The target is the NTP pyrophosphohydrolase MazG putative catalytic core domain-containing protein, from bacteria.

Target sequence (residues unprefixed): MDLVQLQKIVYQNKIEKGFNVTDIYQEFCLIQGELSEACEAYRKKKDDLGEELADVAIYLIGLSEILGINLEEEIMKKIEKNEKRIYENRDGVLVKVKE

Starting antibody Fv (heavy chain H:, light chain L:, each numbered sequentially): VH: QVQLVQSGAEVKKPGASVKVSCKAFGYIFTDHRIHWVRQAPGQGLEWVGWIVPYYGVTNYAQKFQGRVTMTRDTSISTAYMELSRLRSDDTAVYYCARNNMEENALDIWGQGTMVTVSS VL: DIQMTQSPSSVSASVGDRVTIACRASESVLSMLNWYQQRPGKAPQLLIYAASKLHSGVPSRFSGSGSGTDFTLTINSLQPEDFATYYCQQSFFNSSTFGGGTKLEIK

Modelled complex:
């Protein structure tokens, strides 16, 4: 199962359960809340940190689908960009900026 | 009353461009996507693409990639579809339709805009 | 793009009949399958979304079923206003696809 399929599945579940799919700021607030809960789970050494991180990811994936963003494609573009930047900065002579 | 109202019929020559407008009434324009669907005379429905009005993100059918541009102006709740390098087989009725994000389905359709490409 | 195949391409029926229209996807679209009705000279109208859910205001004689690749629209007790062309549409993939349509004609 790839990330594109996960985007559709998460979105379909939101529709089926009547969850929010239109208020974008509400989704950002939910992501922030889940991230805070994940941080708290780590600080308090709770056994379910993986589940808390999964909640964060599921909300982010769902928001990406709502916005029409192909998250897998964006992640891959960013990984390539970061790899090239780190390599260029280490050599230090001329910065190839493809920003 | 929720509705989509499209611009009027167009007659164009091959090689020209056409821009069809679609104005939304009665709902929050940025809450839902706009799809464009065309129908040649006597033929079925053909999906052209969609736009997310909030950010302007688009997705086009492969067949139209490079010839179609979908835009919007959120200040007047209006979506646009521009099709360039027209040819006779682009003659069709062009519909805009709202994809209701709570259904993931096209629940409100414009009246259609006839675009005729005559040589 | 995935292919959406409707059958039959046309059907003749009488008022009061029960009609079944099939739609097959070349790949699974889960339940993200919609049905539309188009009367001559009019824009399409939504009937069924999510394979089986009735859109608001649509008469209960319309029903949808199926999941994955095989879907069915059923019209119980046809009325004069039901003679139209019916389209399925998958909304699972990024590029949406319509079926070829099924024309329902009066016998």
């Amino acid at each position: 199962m790839d990330l594109v399929q996960l985007q559709k599945i998460v979105y379909q579940n939101k529709i089926e359960k009547g969850f929010n799919v239109t208020d974008i700021y509400q989704e950002f607030c939910l992501i922030q809340g889940e991230l805070s809960e994940a941080c708290e789970a780590y600080r308090k050494k709770k056994d379910d940190l993986g589940e808390e991180l999964a909640d964060v990811a599921i909300y982010l994936i769902g928001l990406s689908e709502i916005l029409g963003i192909n998250l897998e494609e964006e992640i891959m573009k960013k990984i390539e960009k970061n790899e090239k930047r780190i390599y260029e900065n280490r050599d230090g002579v001329l910065v190839k900026v493809k920003e | 009353q929720v509705q989509l109202v499209q611009s009027g019929a167009e007659v164009k020559k091959p090689g020209a461009s056409v821009k069809v407008s679609c104005k939304a009434f009665g709902y929050i324009f940025t809450d839902h996507r706009i799809h464009w669907v065309r129908q040649a005379p006597g033929q079925g429905l053909e999906w052209v693409g969609w736009i997310v009005p909030y950010y302007g993100v688009t997705n086009y059918a492969q067949k139209f990639q490079g010839r179609v541009t979908m835009t919007r102006d959120t200040s007047i709740s209006t979506a646009y579809m521009e099709l360039s390098r027209l040819r006779s087989d682009d003659t069709a009725v062009y519909y805009c339709a709202r994809n209701n994000m709570e259904e993931n389905a096209l629940d409100i359709w414009g009246q259609g805009t006839m675009v005729t490409v005559s040589s | 793009d995935i292919q959406m195949t409707q059958s039959p391409s046309s059907v003749s029926a009488s008022v009061g009949d029960r009609v079944t229209i099939a739609c097959r996807a070349s790949e699974s679209v889960l339940s993200m399958l919609n049905w539309y009705q188009q009367r001559p000279g009019k824009a399409p109208q939504l009937l069924i979304y999510a394979a089986s859910k009735l859109h608001s205001g649509v008469p209960s004689r319309f029903s949808g079923s199926g999941s994955g690749t095989d879907f069915t629209l059923t019209i119980n007790s046809l009325q004069p206003e039901d003679f139209a062309t019916y389209y399925c549409q998958q909304s699972f993939f990024n590029s949406s696809t319509f079926g070829g349509g099924t024309k329902l004609e009066i016998k």

All structures and binding effects here are computed rather than measured, so experiments could disagree.

## Variant 1

H:Y54, in CDR-H2, only grazes the target's Y25. Is binding enhanced by H:Y54I?

Prediction: Yes, enhanced. H:I54 packs against I24, and H:V57 gains contact with G68. The compact, branched side chain probably suits the nonpolar I24. This variant becomes the parent sequence.

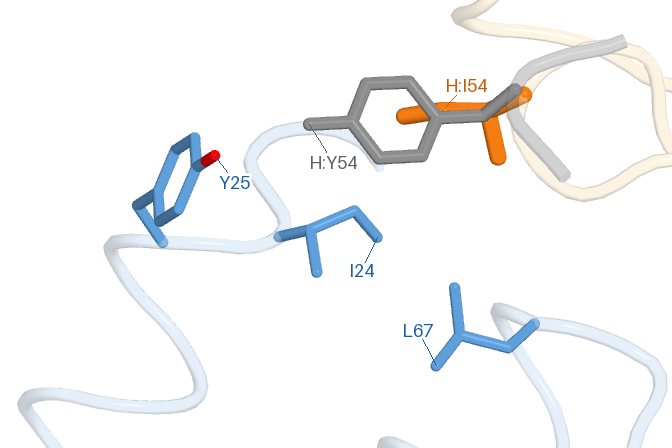
H:Y54I, with the old side chain gray, the new one orange and target residues I24, Y25 and L67 blue. These views use one predicted model apiece and draw its polar contacts as dashes; the description keeps to bonds found in a majority of the models.

## Variant 2

H:V52 rests on L67, while H:M101 in CDR-H3 contacts Y11 and I66 and hydrogen-bonds to Y11 through its own backbone. If we swap in H:V52L + H:M101Y, does the binder hold on any differently?

Prediction: Yes, it loses much of its hold. No reliable pose emerges; either larger side chain may crowd the interface.

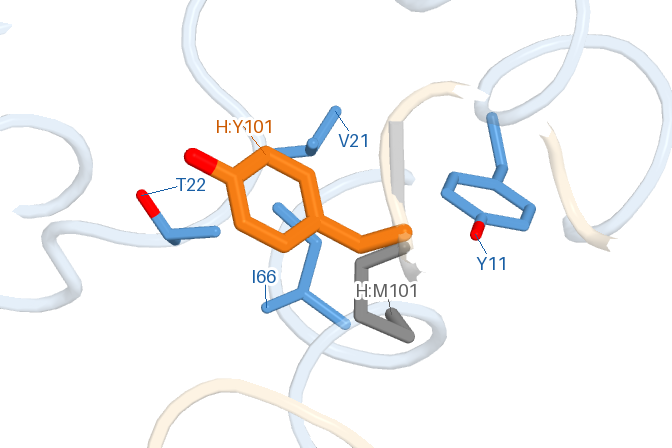
H:M101Y overlaid on the parent's pose, with Y11, V21, T22 and I66.

## Variant 3

H:V52 contacts L67, and L:F93 in CDR-L3 brushes K8. Does H:V52W + L:F93W strengthen or weaken the complex?

Prediction: Weakens it greatly, leaving the binding geometry uncertain. Tryptophan may be too bulky beside L67, but neither substitution is tested alone.

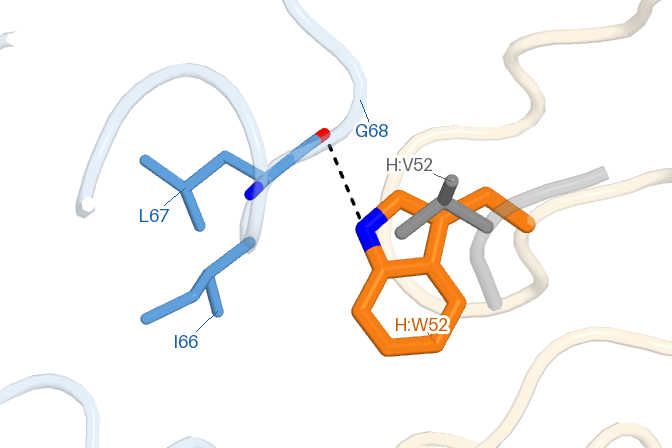
H:V52W beside I66, L67 and G68.

## Variant 4

H:D31 in CDR-H1 lies against T22, and H:V57 against G68. Is binding enhanced by H:D31N + H:V57D?

Prediction: No, sharply diminished, with no dependable pose. Burying a carboxylate near G68 could be costly, as could losing the charge at H:31.

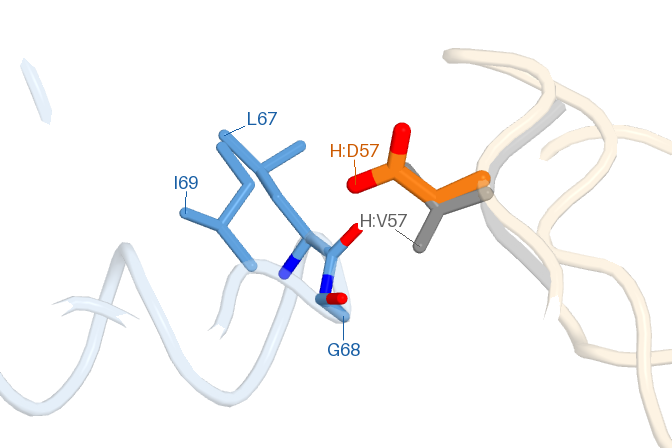
H:V57D beside L67, G68 and I69.

## Variant 5

In CDR-H3, H:E102 skims I15 and V21, and H:N104 sits against Y11. With H:E102W + H:N104G, does the binder hold on any differently?

Prediction: Yes, it holds far less well. The new contacts are uncertain. Tryptophan might not fit, or glycine might loosen the loop and give up packing against Y11.

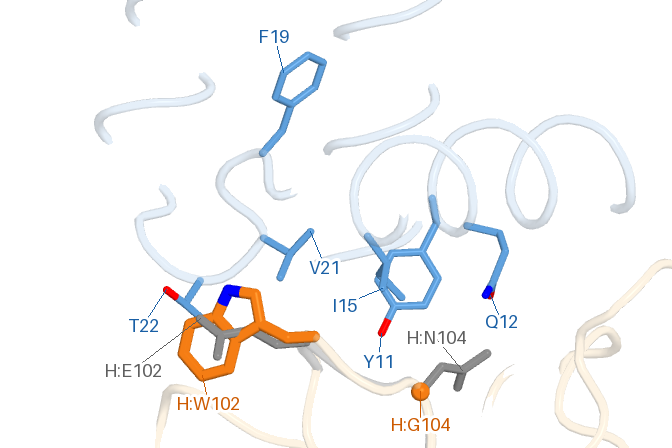
H:E102W + H:N104G overlaid on the parent's pose, with Y11, Q12, I15, F19, V21 and T22.

## Variant 6

L:M32 in CDR-L1 packs against K8 and Q12, and L:F92 against Q5 and K8. Does L:M32D + L:F92H strengthen or weaken the complex?

Prediction: Weakens it severely, and no clear pose results. Although aspartate could attract lysine, this helix face may prefer nonpolar cover along the hydrocarbon stem of K8.

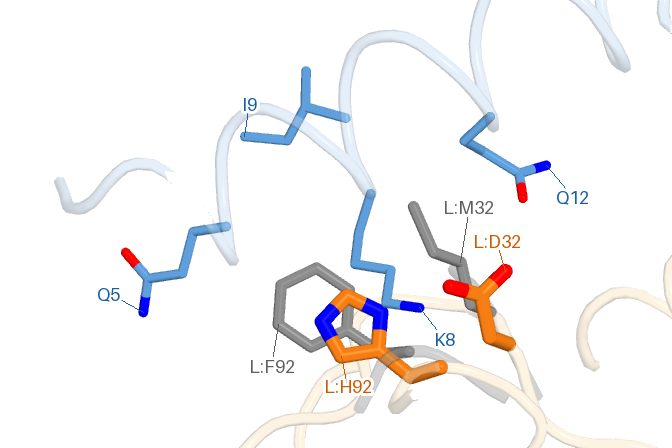
L:M32D + L:F92H beside Q5, K8, I9 and Q12.

## Variant 7

Neither L:V29 nor L:H55 touches the target consistently. Is binding enhanced by L:V29I + L:H55Q?

Prediction: No, essentially unaltered. The new residues also lack steady contacts, which probably explains the result. The parent sequence stays as it is.

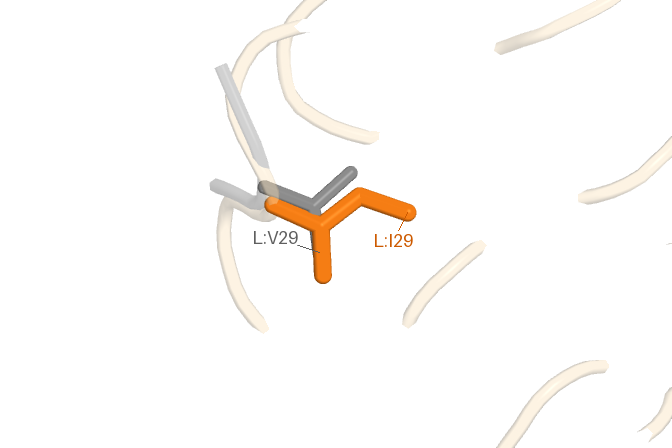
L:V29I, with no target residue near enough to draw.

## Variant 8

H:D31 meets T22, while H:M101 packs against Y11 and I66 and makes its backbone hydrogen bond to Y11. Does swapping in H:D31Y + H:M101F change the binder's hold?

Prediction: Yes, it loses hold badly and cannot be placed with confidence. Both variants with an aromatic H:101 fare poorly, suggesting that flexible methionine fits better, though each carries another substitution.

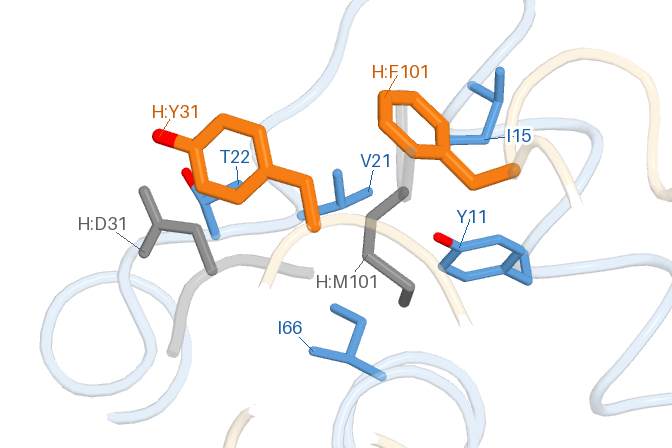
H:D31Y + H:M101F beside Y11, I15, V21, T22 and I66.

## Variant 9

H:D31 touches T22, and H:V52 touches L67. Does H:D31G + H:V52L strengthen or weaken the complex?

Prediction: Weakens it greatly, with the pose unresolved. Every variant that enlarges H:V52 suffers, which hints at limited room beside L67 without proving it.

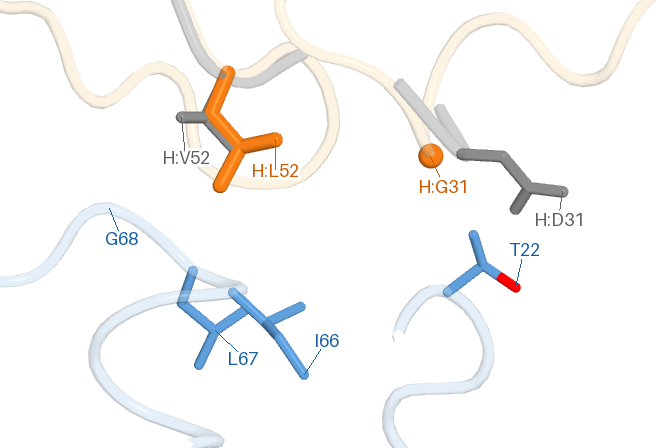
H:D31G + H:V52L overlaid on the parent's pose, with T22, I66, L67 and G68.

## Variant 10

H:N104 nestles against Y11. Is binding enhanced by H:N104R?

Prediction: No, strongly diminished. There is no trustworthy pose, but the loss belongs to this substitution alone. Arginine may be too long for the space, or be repelled by nearby K8.

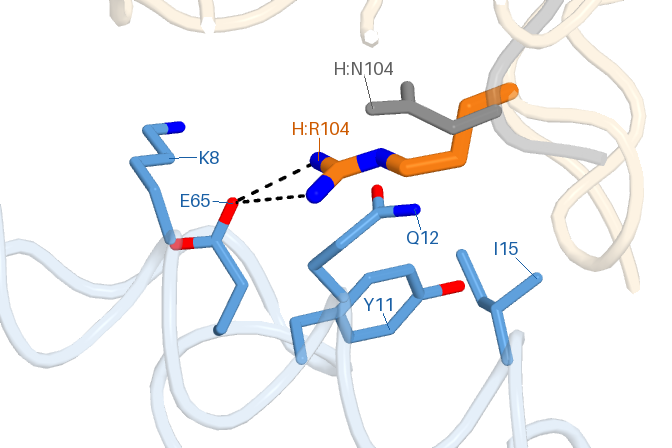
H:N104R beside K8, Y11, Q12, I15 and E65.

## Variant 11

H:R33 forms a salt bridge with E65 and hydrogen-bonds to its backbone, but lies near the like-charged K8. H:Y55 rests on I69. If we swap in H:R33W + H:Y55I, does the binder hold on any differently?

Prediction: Yes, its hold is far weaker, and its placement is unclear. Losing the arginine's bonds to E65 is a plausible cause, though the substitutions are not separated here.

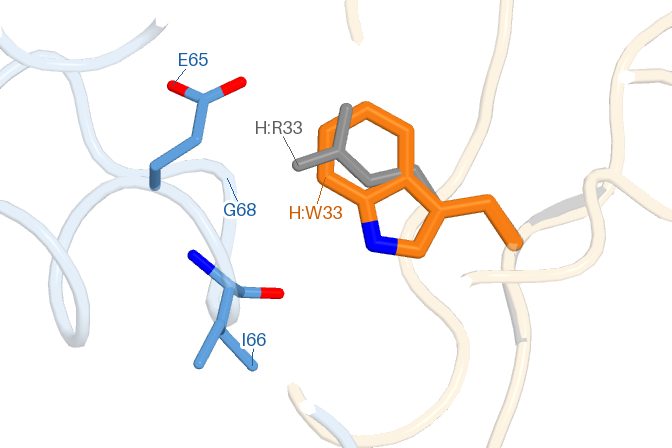
H:R33W overlaid on the parent's pose, with E65, I66 and G68.

## Variant 12

H:R33, close to K8, engages the side chain and backbone of E65, while L:M32 covers K8 and Q12. Does H:R33G + L:M32F strengthen or weaken the complex?

Prediction: Weakens it drastically, leaving no credible pose. Glycine cannot replace the arginine's bonds, and a rigid ring at L:32 may also fit poorly.

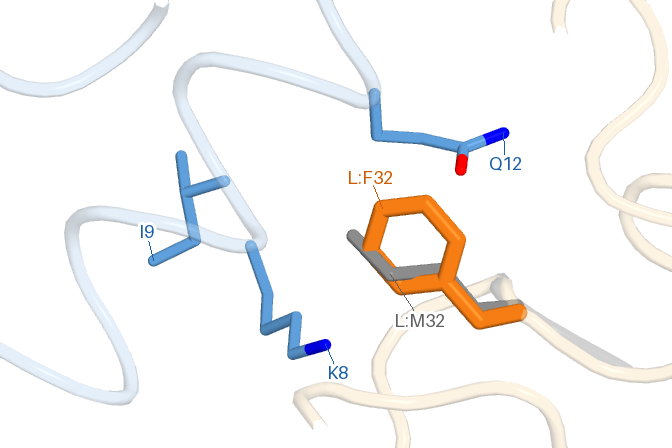
L:M32F overlaid on the parent's pose, with K8, I9 and Q12.

## Variant 13

H:D31 contacts T22, and L:F92 lies across Q5 and K8. Is binding enhanced by H:D31G + L:F92R?

Prediction: No, diminished. H:G31 hardly reaches T22, and L:R92 only skims Q5 and K8. Lost packing at either site could be responsible, as could placing a positive charge beside K8.

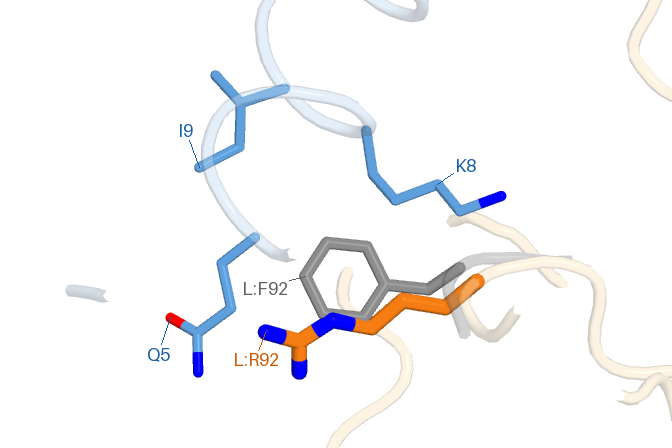
L:F92R beside Q5, K8 and I9.

## Variant 14

H:Y55 packs against I69, and L:F93 lightly touches K8. With H:Y55I + L:F93S, does the binder hold on any differently?

Prediction: Yes, it holds on better. H:I55 reaches L67 as well as I69, L:S93 still just brushes K8, and L:L30 gains contact with Q12. Better aliphatic packing is a likely reason, although either substitution could contribute. The result also points toward H:R33W as the problem in variant 11. Both substitutions enter the parent sequence.

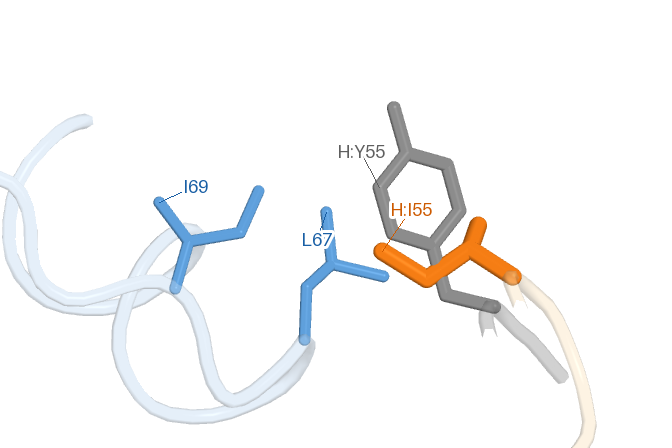
H:Y55I beside L67 and I69.

## Variant 15

In the new parent sequence, H:R33 hydrogen-bonds to the backbone of E65. Does H:R33Y strengthen or weaken the complex?

Prediction: Weakens it. H:Y33 hydrogen-bonds to the backbone of E65, I66 and G68, so the contacts alone do not explain the loss. A positive charge near the acidic E65 may matter more, consistent with the tryptophan and glycine variants.

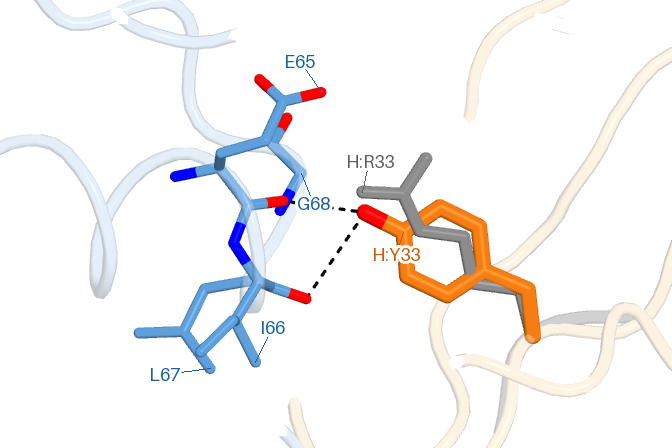
H:R33Y beside E65, I66, L67 and G68.

## Variant 16

L:S91 has no lasting target contact, and L:F92 now packs against K8. Is binding enhanced by L:S91T + L:F92W?

Prediction: Yes, enhanced. L:W92 spans Q5, K8 and I9, and L:T91 grazes K8. L:M32 gains packing against K8, while L:L30 loses its contact with Q12. The broader ring probably covers the helix better, though threonine may also help. Both substitutions join the parent sequence.

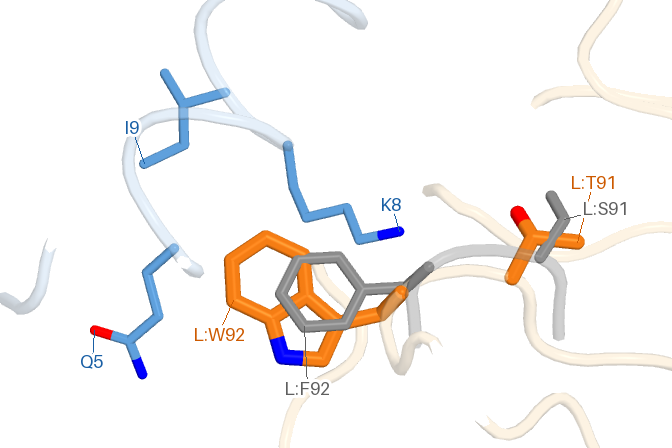
L:S91T + L:F92W beside Q5, K8 and I9.

## Variant 17

H:V57 now makes only glancing contact with L67 and G68. If we swap in H:V57N, does the binder hold on any differently?

Prediction: Not really; about the same as before. H:N57 hydrogen-bonds to the backbone of L67 and G68, perhaps just repaying the cost of shedding water from its amide. The substitution is not kept.

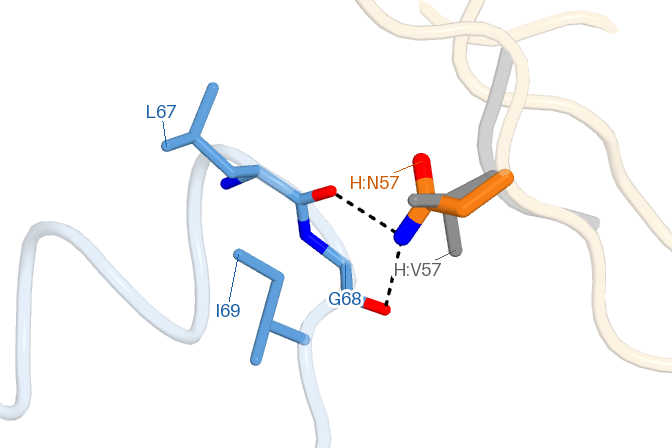
H:V57N beside L67, G68 and I69.

## What the target wants

The best design is variant 16, carrying H:Y54I + H:Y55I + L:S91T + L:F92W + L:F93S. It is predicted to bind far better than the start, with a confidently modelled interface.

Final sequence: VH: QVQLVQSGAEVKKPGASVKVSCKAFGYIFTDHRIHWVRQAPGQGLEWVGWIVPIIGVTNYAQKFQGRVTMTRDTSISTAYMELSRLRSDDTAVYYCARNNMEENALDIWGQGTMVTVSS VL: DIQMTQSPSSVSASVGDRVTIACRASESVLSMLNWYQQRPGKAPQLLIYAASKLHSGVPSRFSGSGSGTDFTLTINSLQPEDFATYYCQQTWSNSSTFGGGTKLEIK

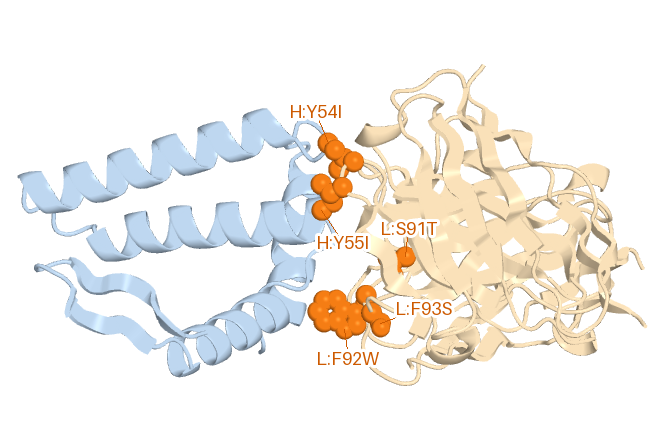
The final complex, with the target pale blue, the binder pale orange and side chains that differ from the start as orange spheres.

The predictions favor branched aliphatic side chains in CDR-H2: isoleucine at H:54 near I24, isoleucine at H:55 against L67 and I69, and a small valine at H:52. Along the helix bearing Q5, K8 and I9, they favor a broad aromatic at L:92, tested together with L:T91, and methionine at L:32. They also favor keeping the positive H:R33 by E65, the flexible H:M101 against Y11 and I66, the compact H:N104 against Y11, and H:D31 against T22. H:W50 against G68 and the hydrogen bond from L:N94 to K8 complete the modelled interface, though neither position is varied.

The clearest things to avoid are tyrosine at H:33 and arginine at H:104, each predicted to weaken binding alone. Paired substitutions argue less firmly against extra bulk at H:52, aromatics at H:101, aspartate at H:57 or L:32, and histidine or arginine at L:92. Extra hydrogen bonds, as at H:33 and H:57, do not by themselves improve predicted binding.